# Substitutions in a minibinder against bacterial guanylate kinase

A phenylalanine on a strand of bacterial guanylate kinase offers its ring to a binder, with a tyrosine and an isoleucine nearby and charged side chains around them. A 75-residue minibinder is modelled with two helices laid across this patch. The structures, and every verdict on whether binding goes up, down or nowhere, come from computation rather than measurement.

Target sequence: MVIVVSGPGGVGKGTIAESLIDSMDKLWLSKSWTTRSIRGGEDPESYNFVSREEFEESIENGKFLEWTEFHGNLYGTPLPEAPDGYHILLEIDVQGAKAIVEQSIPALLVFVDAPSVDDQARRLRGRGDPEIEVERRIREGEREREIANELGAYFIINDDLERSTQEIRSLIESKST

Starting binder: QRLSEASPTERAEALRELRGLREQHRRAFERYRAARARGEDAEAEREELRRASFENVVATFRFIDEGLIDPRDLL

The two are predicted to dock like this:
Amino acid sequence: MVIVVSGPGGVGKGTIAESLIDSMDKLWLSKSWTTRSIRGGEDPESYNFVSREEFEESIENGKFLEWTEFHGNLYGTPLPEAPDGYHILLEIDVQGAKAIVEQSIPALLVFVDAPSVDDQARRLRGRGDPEIEVERRIREGEREREIANELGAYFIINDDLERSTQEIRSLIESKST
Amino acid sequence: QRLSEASPTERAEALRELRGLREQHRRAFERYRAARARGEDAEAEREELRRASFENVVATFRFIDEGLIDPRDLL
């Protein structure tokens, strides 16, 4: 089964993805690819950071559902591939979730959100982002929530990592056949 | 061989039901956020949101599986 975890910046979706991998058998994690260099203080697990050459070769080999260029860097949502008998967990943004739906790939969509806008802002500020960027990401989060609702995603409020992980695990188990 | 498909009426009814479920979910989310903005723990509102999310997922999967909607119609 394909499971998609998305959510706005500052909500801990990467931490949830890692917790799910640690707590479930046969779950394969796949992340968005980027040619951007990792930034200071950035979670090294936020992307699969690759060279432009590797990214472009993977485009030619049909490895992406979608890809785009933003400020001179490439970003791509990988095809949902995993070893036989594995569920695949895609930790991707809401545009990647739209691509999954647009290509009629059966998937359980999960949207991770913060308990409040203030909590999201606090987490973003802890990374050292300028206030103008914090404001921008909060506005982006509002658009992302609306898209996630229209896609019929399951909303997880990440106020407690263990509770969030168990809630998603229970959801996956209830849809596994 | 040609396969039977859901009628235009059946597909329209499924989409209306999904829109209703999405609206219920949106309202549950807004109630949760309003309670948190008031400083409440909002546990009852979180549980309502959880139930609304689950109903959305179940109905969406069922209607796609039954051929009542195409996943691309969700957009």

Each step alters the baseline, the best binder so far. Substituted residues are always the binder's.

## Step 1: V58G

Val58, on the second helix, has no lasting contact with the target. Is V58G a gain-of-affinity substitution?

Result: No, predicted affinity drops sharply, and no reliable pose emerges. Lost contacts cannot explain this; glycine may destabilize the helix here.

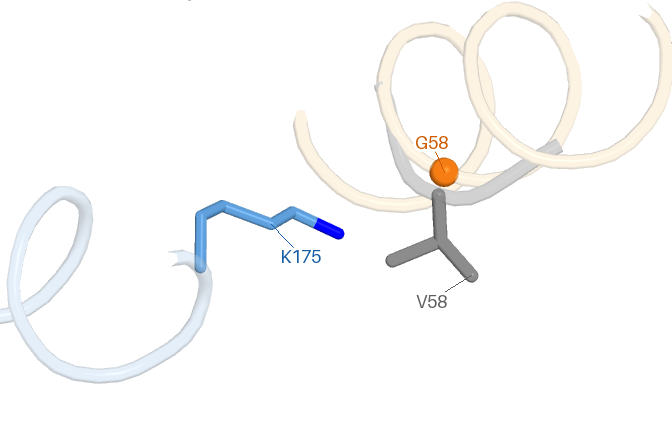
V58G beside the target's Lys175, with the old side chain gray, the new one orange and target residues blue. Throughout, dashed lines are the polar contacts of just the one model drawn; the text follows the consensus of the predictions, so the two can differ.

## Step 2: L49H and V57A

On the second helix, Leu49 rests against the target's Ile157, and Val57 against its Leu108 and Tyr154. Does binding rise after L49H and V57A?

Result: No, predicted binding falls steeply, leaving the pose uncertain. A more polar ring and a smaller side chain probably weaken the hydrophobic packing, though their effects cannot be separated.

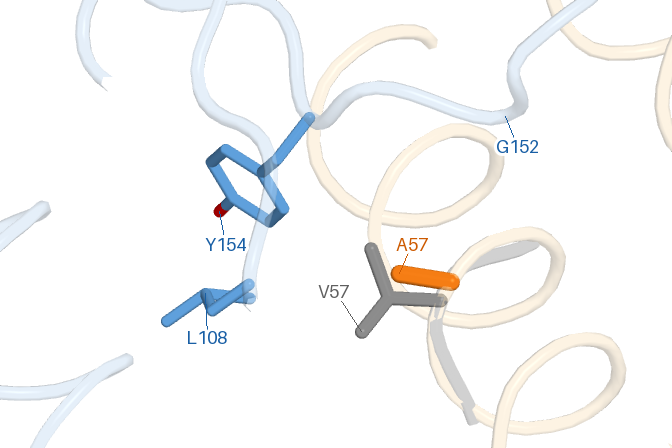
V57A, laid onto the earlier pose, with the target's Leu108, Gly152 and Tyr154.

## Step 3: Y32R and L74F

First-helix Tyr32 lies against the target's Pro115 and Ile157, while Leu74, in the tail, grazes its Val101, Glu150 and Leu151. How does predicted affinity respond to Y32R and L74F?

Result: It falls a long way, with no dependable pose. Arginine may suit the nonpolar patch poorly, or phenylalanine may crowd the tail.

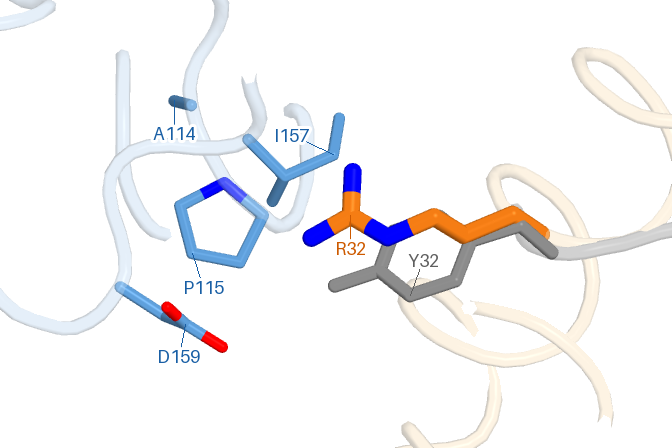
Y32R, laid onto the earlier pose, with the target's Ala114, Pro115, Ile157 and Asp159.

## Step 4: Y32Q and R46N

Tyr32 covers the target's Pro115 and Ile157. Second-helix Arg46 forms a salt bridge with the target's Glu167 and sits against its like-charged Arg163. What do Y32Q and R46N do to the strength of the complex?

Result: They are predicted to weaken it. The binder moves elsewhere, with Gln32 brushing the target's Thr68 and Glu69 and Asn46 finding no regular partner. Losing ring and salt bridge together may loosen the original pose.

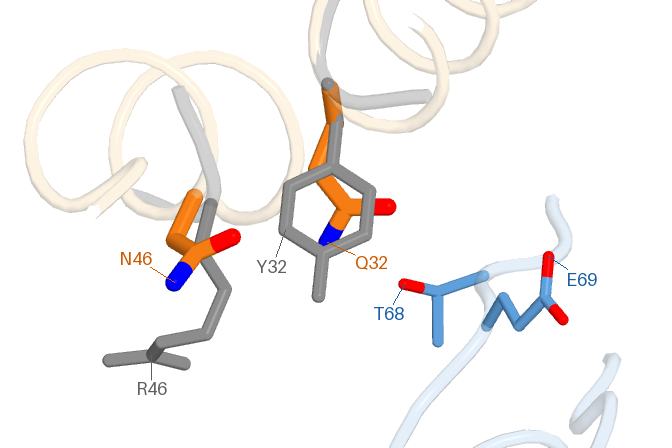
Y32Q and R46N, with the old binder laid onto the new pose, near the target's Thr68 and Glu69.

## Step 5: R22S and L74Y

First-helix Arg22 hydrogen-bonds to the target's backbone at Glu150 and Leu151, residues that Leu74 skims. Are R22S and L74Y worth making?

Result: Probably not; binding is predicted to fall heavily, and no convincing pose remains. Serine is likely too short for those hydrogen bonds, but an aromatic residue at 74 is again a suspect.

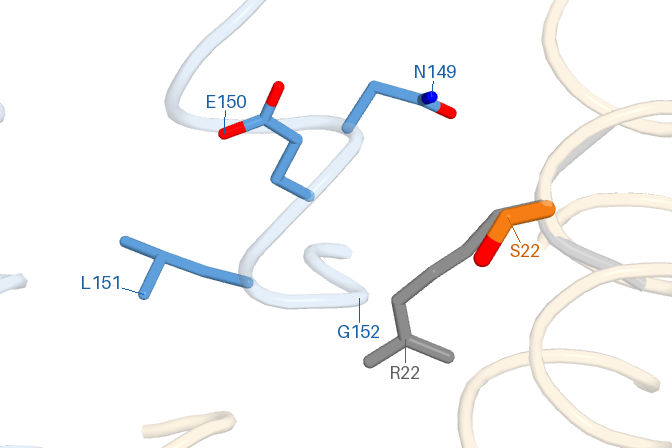
R22S, laid onto the earlier pose, with the target's Asn149, Glu150, Leu151 and Gly152.

## Step 6: R26F

Arg26, on the first helix, makes a salt bridge with the target's Glu146. Is there reason to worry about R26F?

Result: No, it is predicted to enhance binding, and it enters the baseline. Phe26 settles against the target's Arg145, Glu146, Asn149 and Phe155, while the binder's Phe29 gains contact with the target's Asp113 and Ile157. Covering Phe155 with another ring apparently outweighs an exposed salt bridge.

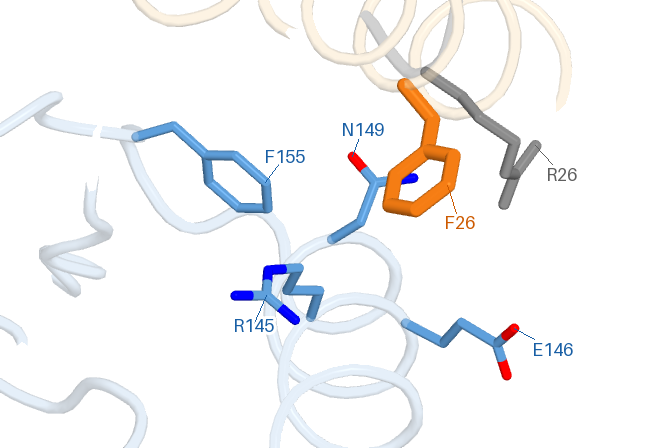
R26F with the target's Arg145, Glu146, Asn149 and Phe155.

## Step 7: S53G and N56Y

On the second helix, Ser53 touches the target's Tyr154 and hydrogen-bonds to its Phe155 backbone. Asn56 only grazes the target's Asn149, Gly152 and Ala153. Do S53G and N56Y bring a gain in affinity?

Result: Yes, predicted affinity improves, and both join the baseline. Gly53 keeps only a faint contact with Tyr154, Tyr56 lies over Gly152, and the binder's His25 now reaches Tyr154. A target glycine leaves room for a ring, and trimming position 53 may let the helices settle, but neither substitution can claim the gain alone.

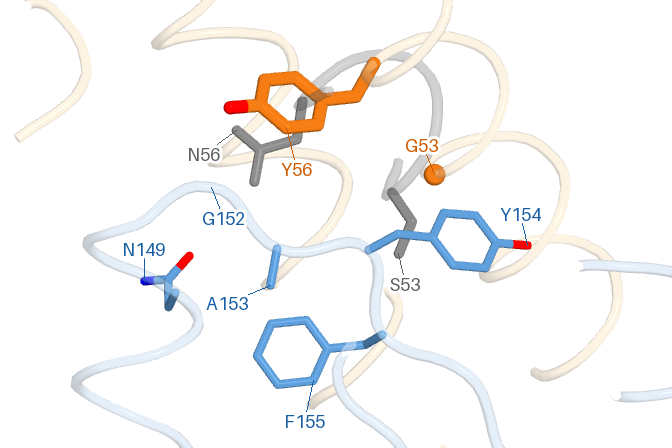
S53G and N56Y with the target's Asn149, Gly152, Ala153, Tyr154 and Phe155.

## Step 8: Y32Q and L49V

Tyr32 and Leu49 both contact the target's Ile157, and Tyr32 also meets its Pro115. Does binding rise after Y32Q and L49V?

Result: No, predicted binding stays about flat, and the baseline stands. Gln32 retains Ile157, while Val49 just reaches the target's Phe155. A new salt bridge from the binder's Arg36 to the target's Asp159 may offset the lost packing. In this setting, position 32 can do without a ring.

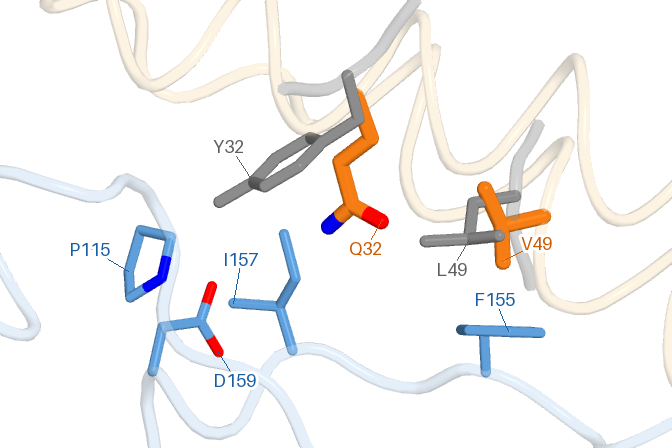
Y32Q and L49V with the target's Pro115, Phe155, Ile157 and Asp159.

## Step 9: F29M and R46D

First-helix Phe29 nestles among the target's Asp113, Arg145, Phe155 and Ile157. Arg46 now bridges to the target's Asp159 and Glu167, beside its Arg163. How does predicted affinity change with F29M and R46D?

Result: It falls sharply. In a different pose, Met29 meets the target's Leu171, and Asp46 bonds with its Tyr154 and Lys175. Either the lost ring or the reversed charge could dislodge the binder.

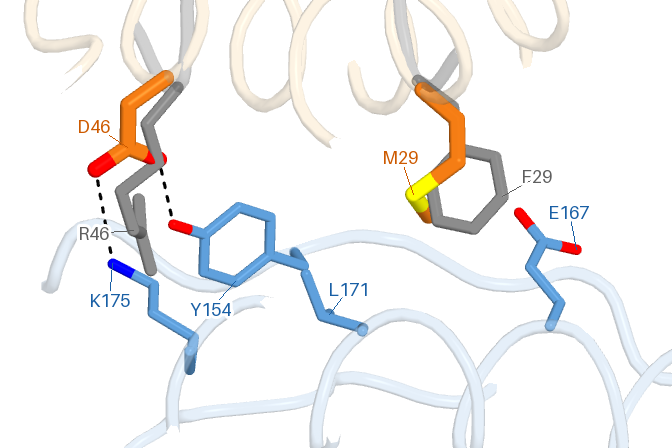
R46D and F29M, with the old binder laid onto the new pose, near the target's Tyr154, Glu167, Leu171 and Lys175.

## Step 10: R46D

Arg46 pairs with the target's Asp159 and Glu167 but lies close to its positive Arg163. What does R46D alone do to the strength of the complex?

Result: Nothing notable is predicted, so the baseline stays. Asp46 pairs with Arg163, which the binder's Glu43 gives up. This mixed-charge patch seems to accept either sign, pointing to F29M, alone or in combination, as the trouble in step 9.

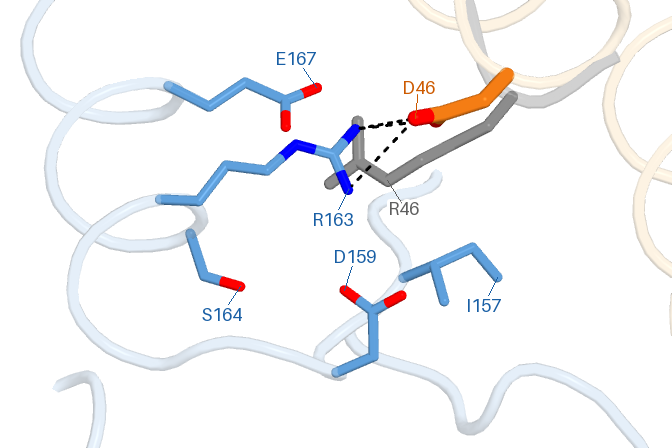
R46D with the target's Ile157, Asp159, Arg163, Ser164 and Glu167.

## Step 11: F29V and Y32K

Phe29 and Tyr32 together cover the target's surface from Phe155 and Ile157 to Pro115. Are F29V and Y32K worth making?

Result: Probably not; a large loss of binding is predicted, with no trustworthy pose. A short valine and a charged lysine likely cover that surface poorly.

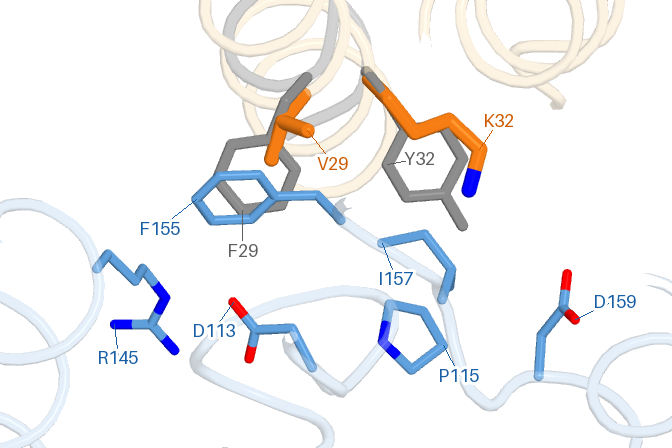
F29V and Y32K, laid onto the earlier pose, with the target's Asp113, Pro115, Arg145, Phe155, Ile157 and Asp159.

## Step 12: F29K and E43D

Phe29 sits between the target's Arg145 and Ile157, and second-helix Glu43 forms a salt bridge with its Arg163. Should F29K and E43D be a concern?

Result: Yes, binding is predicted to worsen. Lys29 holds only the target's Phe155, which the binder's Phe26 loses, and Asp43 has no stable partner. Positive charge near Arg145 and a shorter acid may both contribute.

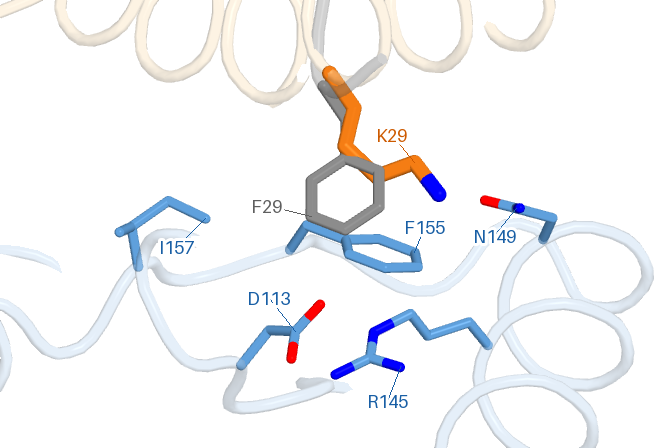
F29K with the target's Asp113, Arg145, Asn149, Phe155 and Ile157.

## Step 13: F29L and L74A

Phe29 fills the space beside the target's Phe155, while Leu74 just brushes its Glu150. Do F29L and L74A bring a gain in affinity?

Result: No, predicted affinity is essentially unchanged, and neither is kept. Leu29 retains the target's Arg145 and Phe155, and Ala74 touches its Leu151. Leucine seems to supply enough compact hydrophobic bulk, at least alongside Ala74.

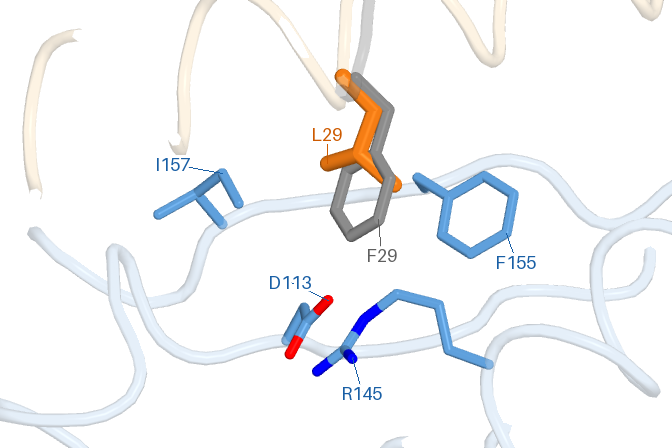
F29L with the target's Asp113, Arg145, Phe155 and Ile157.

## Step 14: F29Q

Phe29 contacts the target's Asp113, Arg145, Phe155 and Ile157. Does binding rise after F29Q?

Result: No, predicted binding falls steeply. The pose shifts: Gln29 touches Phe155 and hydrogen-bonds to the target's Asn149, while the binder's Phe26 slips off Phe155. A hydrogen bond appears to be a poor exchange for nonpolar packing here.

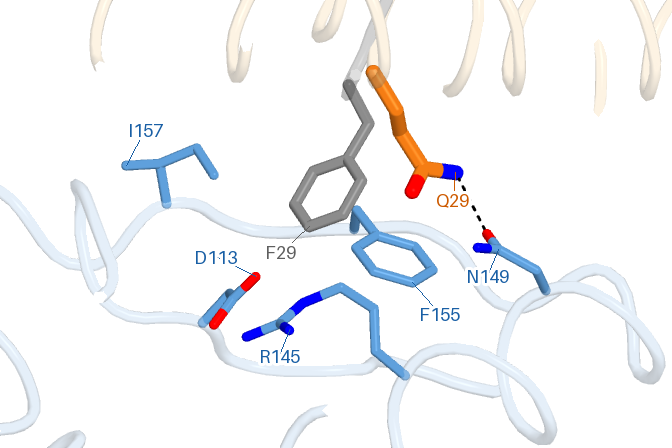
F29Q with the target's Asp113, Arg145, Asn149, Phe155 and Ile157.

## Step 15: F29V and F61V

Phe29 spans the target's Phe155 and Ile157; second-helix Phe61 leans on its Ala107, Leu108 and Lys175. What happens to predicted affinity with F29V and F61V?

Result: It drops a long way. Val29 keeps only Phe155, and Val61 only Lys175. Valine probably leaves gaps at both sites, though the blame cannot be divided.

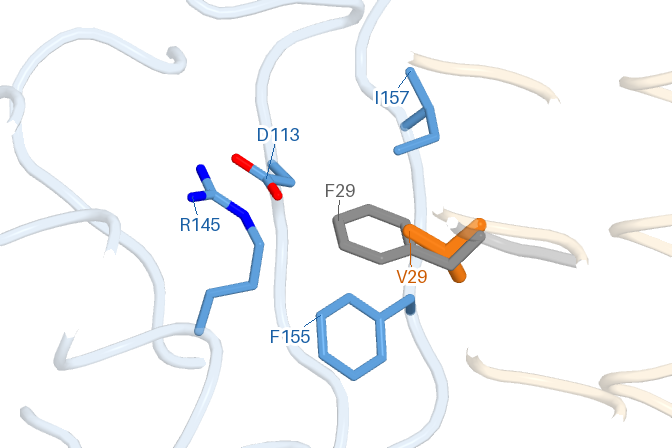
F29V with the target's Asp113, Arg145, Phe155 and Ile157.

## Step 16: F29W and D65T

Phe29 occupies the space bounded by the target's Asp113, Arg145, Phe155 and Ile157, whereas second-helix Asp65 has no persistent target partner. What do F29W and D65T do to the strength of the complex?

Result: They are predicted to weaken it greatly. Neither new residue maintains contact with the target. Tryptophan may be too large for the site, though an effect of Thr65 on the helix cannot be excluded.

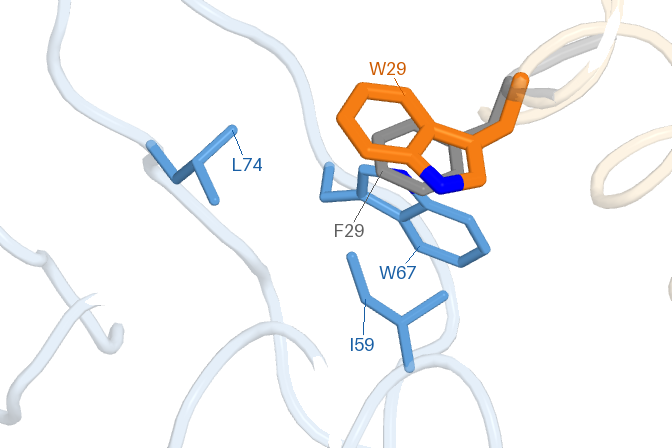
F29W, with the old binder laid onto the new pose, near the target's Ile59, Trp67 and Leu74.

## The resulting design

The best design is the baseline from step 7, carrying R26F, S53G and N56Y. It is predicted to bind far better than the starting binder, and its interface is modelled with confidence.

Final binder: QRLSEASPTERAEALRELRGLREQHFRAFERYRAARARGEDAEAEREELRRAGFEYVVATFRFIDEGLIDPRDLL

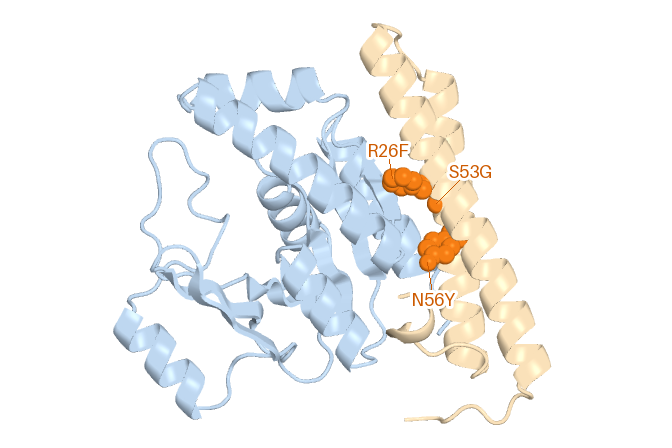
The whole final complex, with the target pale blue, the binder pale orange and side chains that differ from the start as orange spheres.

## What this target wants from a binder

The predictions favor hydrophobic cover over the target's Tyr154, Phe155 and Ile157. Binder position 26 does better with phenylalanine than arginine. Position 29 favors phenylalanine, with leucine tolerated alongside Ala74. Glutamine there is costly by itself, and methionine, valine, lysine and tryptophan appear only in losing pairs. Tyr56 over the target's Gly152 is favored together with Gly53.

On evidence from paired substitutions, the predictions also favor keeping the binder's Arg22 for its reach to the target backbone, and nonpolar side chains at 49, 57 and 61. Position 32 can take tyrosine or, alongside Val49, glutamine, while position 46 accepts either charge. The features to avoid are glycine at 58 and, more tentatively, positive charge at 32 and aromatic rings at 74.